# A nanobody against a DUF6160 domain

The target was a DUF6160 domain-containing protein from Marinobacteraceae, possibly just one domain of the full protein. The site spanned a face of beta strands, neighboring loops and an alanine-rich helical stretch. All structures and effects described here came from computer predictions of the interface, and none was measured.

Target sequence: MKGLKKIALATAVAAMPFAAHADLKALDDTAMGNVTGQAGVTIELETQVSIGTFTYTDEGSFNVNDIVLGGSGVAGGPGTNLLDDLYIDIDVEADGDAVIHVGSISGAPIDWGMTAGSMELVAADGSESTTLVSNLSGWGNLGQLDIRVDTATDELQLDVLFNVVDMDFDVEFLGVGIRDMAIYGAGYIAAPSAATAFAYADVHVYKGDGLGASTMTDVLRIDIADISMDVSIGAIEIGGTSIGSIAMQNLTISDTTLAVYGHD

Starting nanobody sequence: QVQLQESGGGLVQPGGSLRLSCTASESIPNLLLMGWYRQISGKERELVARIRTRIGYTDYSDSVKGRFTITRDNTKNTVYLQMNSLKRGDTAVYYCNAKYFTLLGEQDIWGQGTQVTVSS

Predicted complex (target, then binder):
């Protein structure tokens, strides 16, 4: 499973915890006092982010090169290159729960765009490399992102409304091109409308035991409570020639649990 | 054509309680918020309470904080407003609101309103 859906979802989720952590510490210093659970902060943000190289290293490395994240204009969409028109509300409730909400300042969809030059695997000594993906470019919209740290259950709860209007990339090592990939709400392909234009995902992350007969304890659990979307790929190209298209209507993932741990 | 149906309004003495309910006629895709607004005669409509339906975050006007409680039935398209320690100044028409998200941005649905009268 190496789909753009996972990358898009992971990108949205990964950005929020980091931003919320840093901003929460700074704002708590400014707002410290005998707060009765009513204090909160709002951050309005306009940004464009460039990363020359992102590297994950085990024995070898996985690199993502020349990353740009911003507004939809970054990937040729209708907006500017700035990720803008968003606010971040950060609250700690009386029960100690942290609540983070990313929403639109204007009430309009928050357009985003991203590009990456390549994704590659590199041997530990640098002598060998394989380019997995190249020329990644895509844009879409964020409706909202909600995050709760529930102190009663010790869970991270994530809820996101989004779409992907156009995503293109090359699976370089296979000579395959993916063109006009889109992700919308369930029912969009059959009856496009403003109301069906958004997919959503509801994910809970916590610590727990392995699944079924597993004897593992204290592993990362991820519950996919609800994912609902339509997915399409306008063309799959081999040798520059389309071999067809893909549509997945009413893709629903529910009651799905993952247990994640390292192995030797 | 989703519609909101309010119920539970009426006449009550000062210090009394009422429980309003609001049910959507069908599930609202991409629902963000449900809540209650009120219009006191001669004044503009004002927020009373609202709940972010997916994560349960609640927000109250200062005038009702500590007296009113908004909740949502997680299994239904229904929100409730428990109104305790009612005052004559709470007399108003109470409107249910739902806010949802589309490609055109945030959209609102309003109920027809239910009268609450606090009178001795």
């Amino acid at each position: 499973m190496k789909g753009l859906k996972k990358i898009a979802l992971a990108t949205a989720v990964a950005a929020m915890p980091f931003a919320a952590h840093a901003d929460l510490k700074a704002l708590d210093d400014t707002a410290m006092g005998n707060v009765t659970g009513q204090a909160g902060v709002t951050i309005e943000l306009e940004t464009q982010v460039s990363i020359g190289t992102f590297t994950y290293t085990d024995e070898g490395s996985f690199n993502v090169n020349d990353i740009v994240l911003g507004g939809s204009g970054v990937a040729g969409g209708p907006g500017t290159n700035l990720l803008d028109d968003l606010y971040i509300d950060i609250d700690v409730e009386a029960d100690g729960d942290a609540v983070i909400h990313v929403g639109s300042i204007s009430g309009a969809p928050i357009d985003w765009g991203m590009t990456a030059g390549s994704m590659e695997l590199v041997a530990a000594d640098g002598s060998e490399s394989t380019t997995l993906v190249s020329n990644l470019s895509g844009w879409g919209n964020l409706g909202q992102l909600d995050i709760r740290v529930d102190t009663a259950t010790d869970e991270l709860q994530l809820d996101v409304l989004f779409n992907v209007v156009d995503m293109d990339f090359d699976v370089e090592f296979l000579g395959v091109g993916i063109r006009d990939m889109a992700i919308y709400g369930a029912g969009y392909i059959a009856a496009p409308s403003a109301a069906t234009a958004f997919a959503y995902a509801d994910v809970h992350v916590y610590k727990g035991d392995g699944l079924g007969a597993s004897t593992m304890t204290d592993v990362l659990r991820i519950d996919i409570a609800d994912i609902s979307m339509d997915v399409s790929i306008g063309a799959i190209e081999i040798g520059g020639t389309s071999i067809g298209s893909i549509a997945m209507q009413n893709l629903t993932i529910s009651d799905t649990t993952l247990a994640v741990y390292g192995h030797d | 054509q989703v519609q909101l149906q309010e119920s539970g309004g009426g006449l009550v003495q000062p210090g009394g309680s009422l429980r309003l309910s609001c049910t959507a006629s069908e599930s609202i895709p991409n629902l963000l918020l449900m809540g209650w607004y009120r219009q006191i005669s001669g004044k503009e409509r004002e927020l009373v309470a609202r709940i972010r339906t997916r994560i349960g975050y609640t927000d109250y006007s200062d005038s009702v904080k500590g007296r009113f409680t908004i909740t949502r039935d997680n299994t239904k398209n229904t929100v409730y407003l428990q109104m305790n320690s009612l005052k004559r100044g709470d007399t108003a028409v109470y409107y249910c609101n739902a806010k949802y998200f589309t490609l055109l941005g945030e959209q609102d649905i309003w109920g027809q309103g239910t009268q609450v009268t606090v009178s001795s």

Numbering runs sequentially along each chain, without an antibody scheme. Each step altered the working design, meaning the best so far, and was compared with it.

## Contacts across the three CDR loops

The first step was N30→D/L103→Y. In CDR1, N30 had touched target L161 and hydrogen-bonded to the backbone of A195. In CDR3, L103 had rested against target A194, A197 and F198, sharing a backbone hydrogen bond with A194. The predicted effect was strongly negative, and the model could not place the binder reliably. Aspartate lacks asparagine's side-chain hydrogen-bond donor and tyrosine is bulkier than leucine, so either might have been responsible.

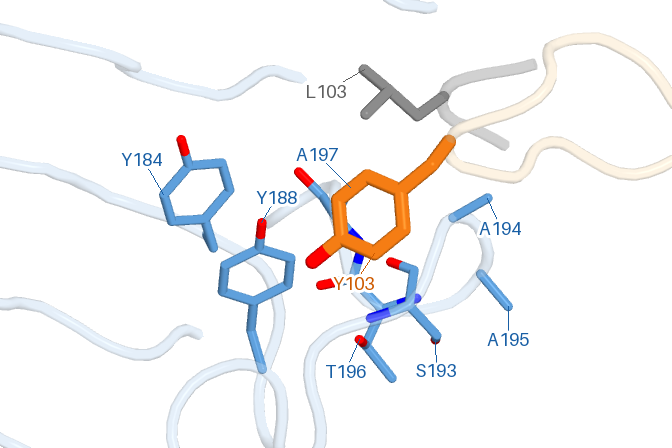
L103→Y laid onto the earlier pose near target A194, A195 and A197, with the old side chain gray, the new one orange and target residues blue. Only one of the repeated predictions is pictured each time, with dashes for its possible hydrogen bonds; some don't hold up in repeat predictions, and the text doesn't count them.

Next came R52→K/G105→S. R52, in CDR2, had leaned on and hydrogen-bonded to target H101, while G105 only grazed target G107, A108 and P109. The pair was predicted to be very harmful, leaving no dependable binding geometry. Lysine may have missed arginine's bond, or serine may have constrained the loop.

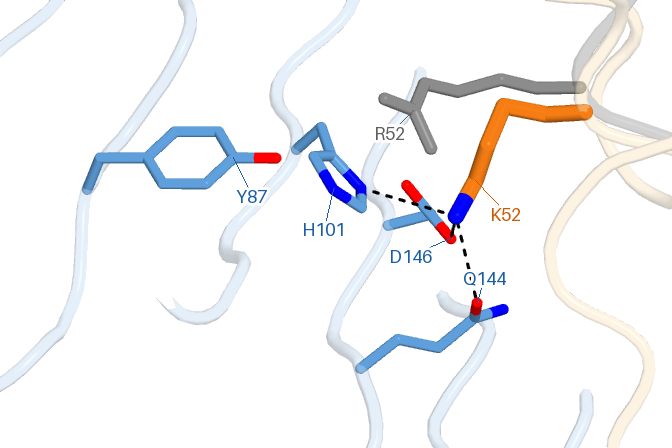
R52→K with target Y87, H101, Q144 and D146.

L103→P then changed only the leucine lying against target A194, A197 and F198. Its predicted effect on the starting design was strongly negative, with the binder's position uncertain. Proline has no backbone NH and restricts loop shape, which this version of CDR3 may have accommodated poorly.

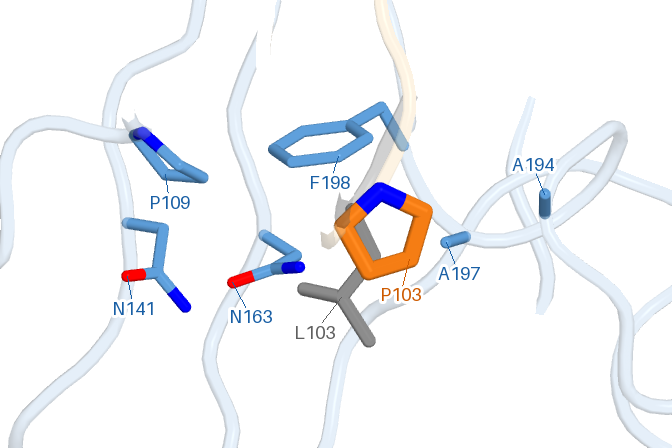
L103→P with target A194, A197 and F198.

G56→N/T58→A altered two CDR2 residues that had merely brushed target R148 and E93, respectively. This step was predicted to be helpful, and both substitutions entered the working design. N56 made a backbone hydrogen bond to target R148, while A58 stayed peripheral. The added bond was a plausible cause, although neither substitution was tested alone.

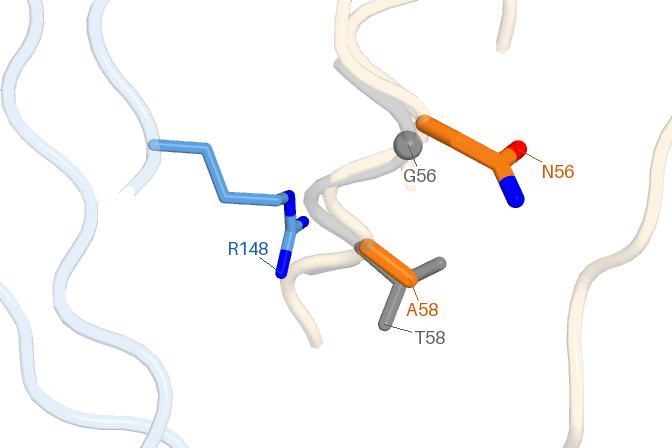
G56→N/T58→A with target R148.

## CDR3 and the nonpolar patch

F101→Y added a hydroxyl to a binder ring that had nestled among target P109, G143, L161 and F198. The substitution was predicted to be very harmful, and no trustworthy arrangement emerged. This largely nonpolar patch may have offered the hydroxyl neither room nor a bonding partner.

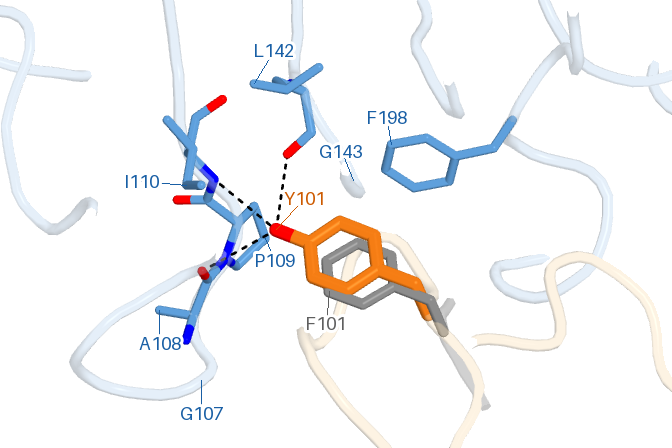
F101→Y with target P109, G143 and F198.

In T102→E/G105→L, the threonine had contacted target A194 and A195, and the glycine had skimmed target G107 to P109. The predicted effect was large and negative, without a reliable model of the complex. A charge beside alanines or bulk in place of glycine could each have been costly.

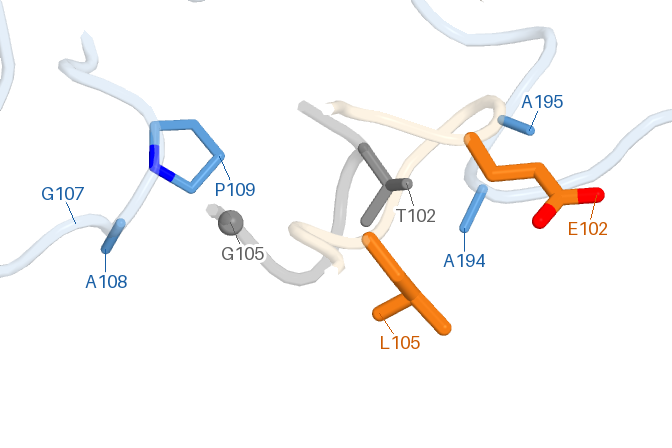
T102→E/G105→L laid onto the earlier pose near target G107, A108, P109, A194 and A195.

L103→P was tried again, now with N56 and A58 present and the leucine still contacting target A194, A197 and F198. It was predicted to be harmful. Proline kept those three neighbors but lost the backbone bond to A194. Binder N30 moved its hydrogen bond from target A195 to A194, and binder P29 reached A195, while binder T102 and L104 lost contact with A195 and A194, respectively. The rearrangement apparently cost more than it returned.

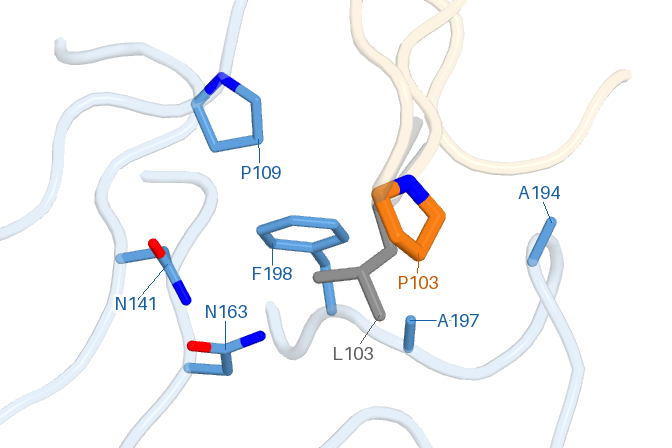
L103→P with target P109, A194, A197 and F198.

F101→M replaced the ring among target P109, G143, L161 and F198. The predicted effect was strongly positive, and M101 joined the working design. Methionine touched the same four residues, so contacts alone did not explain the gain. Its flexible, unbranched chain perhaps fitted the patch better than a rigid ring.

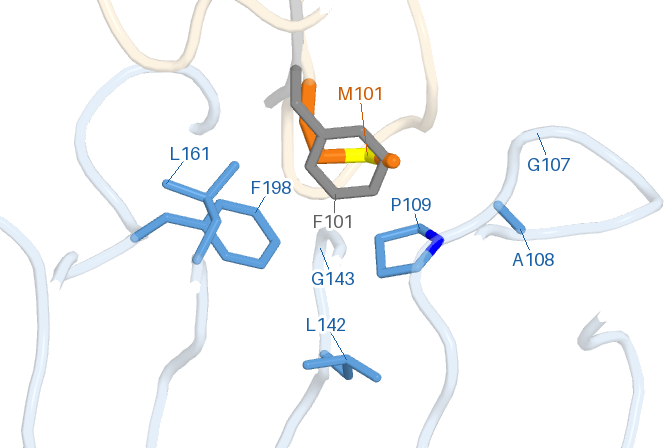
F101→M with target P109, G143, L161 and F198.

## CDR1 beside target Q144

L32→Q/M101→F changed a leucine resting on target Q144 and the methionine in the nonpolar patch. Together they were predicted to be very harmful. Q32 kept its contact and added a hydrogen bond to target Q144, while F101 had the same neighbors as methionine. Undoing the earlier gain at position 101 could have explained the loss, so glutamine's own effect remained unknown.

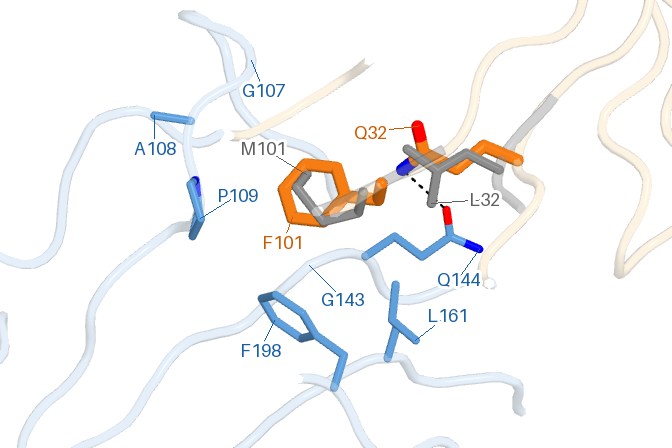
L32→Q/M101→F with target P109, G143, Q144, L161 and F198.

L32→P acted alone on the leucine against target Q144. A strongly negative effect was predicted. Proline still touched Q144, but binder N30 lost its bond to target A195, and binder L103 lost both its bond and its packing with target A194. Proline probably reshaped CDR1 and disturbed the adjacent CDR3.

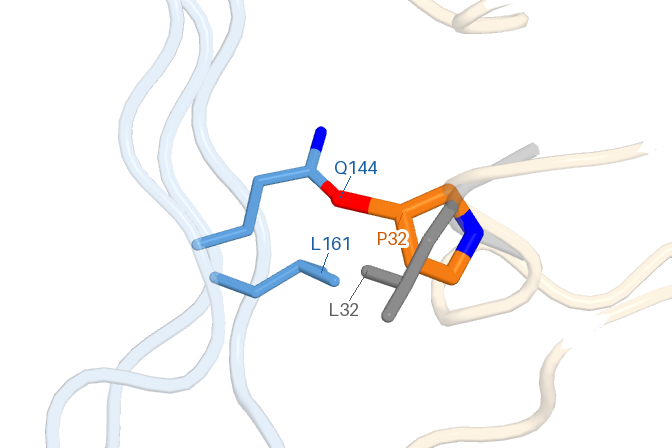
L32→P with target Q144 and L161.

## The strand face and its neighboring patch

R52→G removed the side chain that had packed against and hydrogen-bonded to target H101. This was predicted to be harmful. Glycine made no lasting contact. Binder I55 gained target Q157 but lost its backbone bond to R148, and binder Y57 stopped packing against target D91 and E93. Arginine therefore seemed to help position the rest of CDR2.

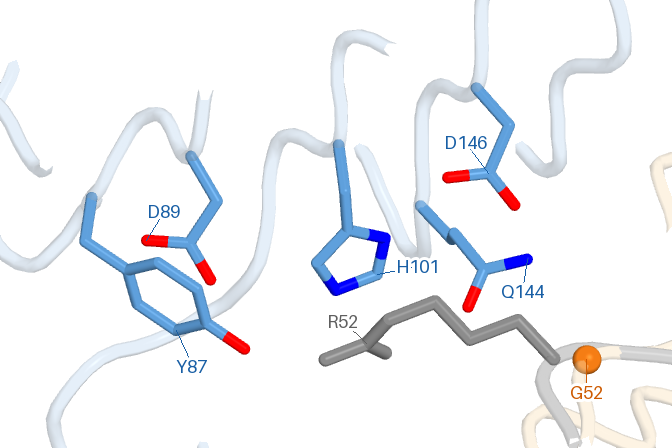
R52→G with target Y87, H101, Q144 and D146.

M101→L put a branched side chain where methionine had met target P109, G143, L161 and F198. The predicted effect was negative. Leucine kept three of these neighbors but missed target P109, suggesting that reach and shape mattered as well as hydrophobicity.

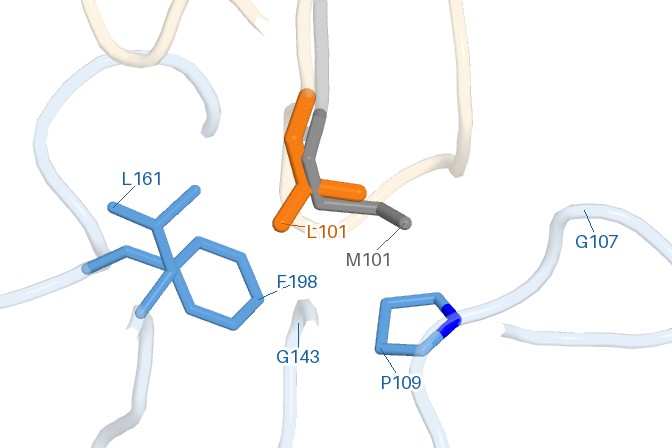
M101→L with target P109, G143, L161 and F198.

I55→E changed a residue that had lain against target D146 and bonded through its backbone to target R148. The substitution was predicted to be harmful. Glutamate kept both interactions but brought a negative charge close to D146. Binder R54 lost its salt bridge to target D159, and binder Y57 its packing on target D91. Repulsion probably shifted the loop, despite the positive R148 nearby.

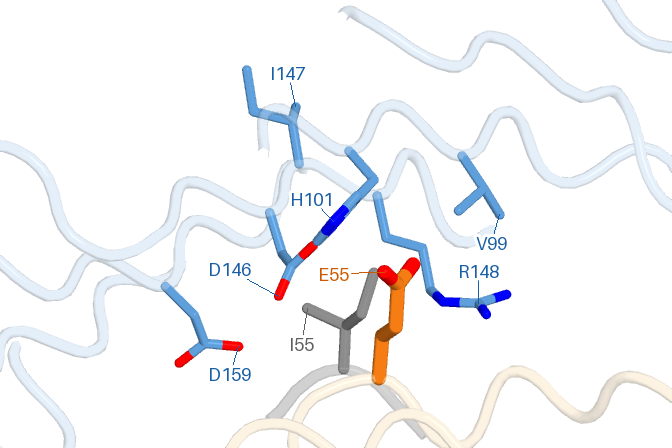
I55→E with target D146, R148 and D159.

## The helical edge

N30→W enlarged a residue that by then touched target L161 and F198 and hydrogen-bonded to the backbone of A195. Its predicted effect was negative. Tryptophan contacted target L161 and A195, and binder P29 reached target Y200, but the hydrogen bond and the F198 contact disappeared. Added bulk apparently did not replace a well-placed small amide.

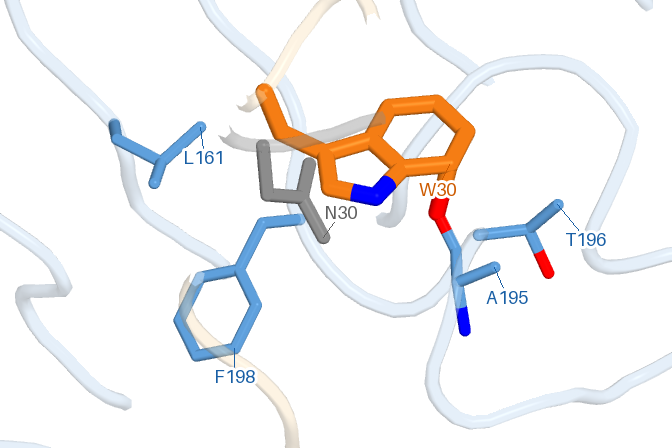
N30→W with target L161, A195 and F198.

L103→P returned with M101 present, again replacing the leucine that contacted target A194, A197 and F198 and bonded to the A194 backbone. Here it was predicted to be helpful, and it was kept. Proline touched only A194 and A197, without that bond. Binder N30 moved its hydrogen bond to target A194 and exchanged packing on L161 for A195. Binder M101 gained target A108, while binder R54 lost its salt bridge to target D159. Only position 101 distinguished this attempt from the previous proline trial, so methionine may have let the stiffened loop settle where phenylalanine had not.

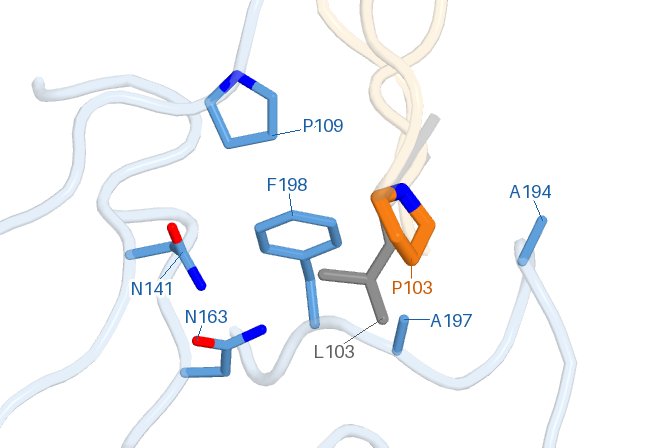
L103→P with target A194, A197 and F198.

## What this target wants from a binder

The best design overall carried G56→N/T58→A/F101→M/L103→P. It was predicted to be a large improvement on the start, with a confidently modelled interface.

Final nanobody sequence: QVQLQESGGGLVQPGGSLRLSCTASESIPNLLLMGWYRQISGKERELVARIRTRINYADYSDSVKGRFTITRDNTKNTVYLQMNSLKRGDTAVYYCNAKYMTPLGEQDIWGQGTQVTVSS

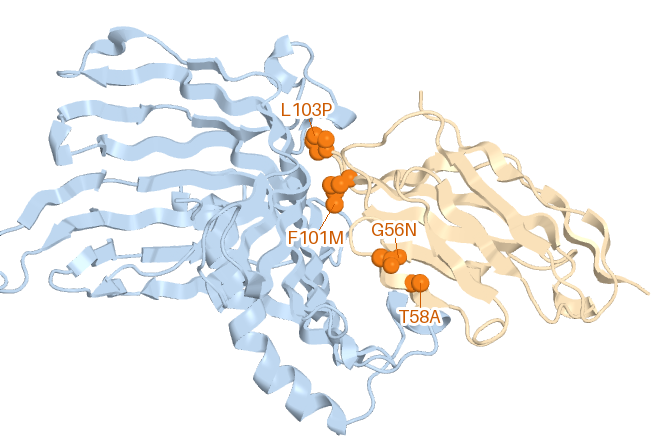
The whole final complex, with the target pale blue, the binder pale orange and side chains differing from the start as orange spheres.

On the strand face, the predictions favored binder R52 bonding to target H101, an uncharged I55 beside target D146, and backbone bonds from binder positions 55 and 56 to target R148. Binder Y57 against target D91, E93 and V99, and binder E106 bonding through its backbone to target G107, also contributed contacts, though neither was varied.

In the patch around target P109, G143 and F198, the predictions favored a flexible, nonpolar methionine at binder position 101 over aromatic or branched side chains. At the helical edge, they favored a small hydrogen-bond donor at binder position 30, and proline at 103 only alongside M101. They disfavored proline at binder position 32, glycine at 52, a negative charge at 55 and tryptophan at 30.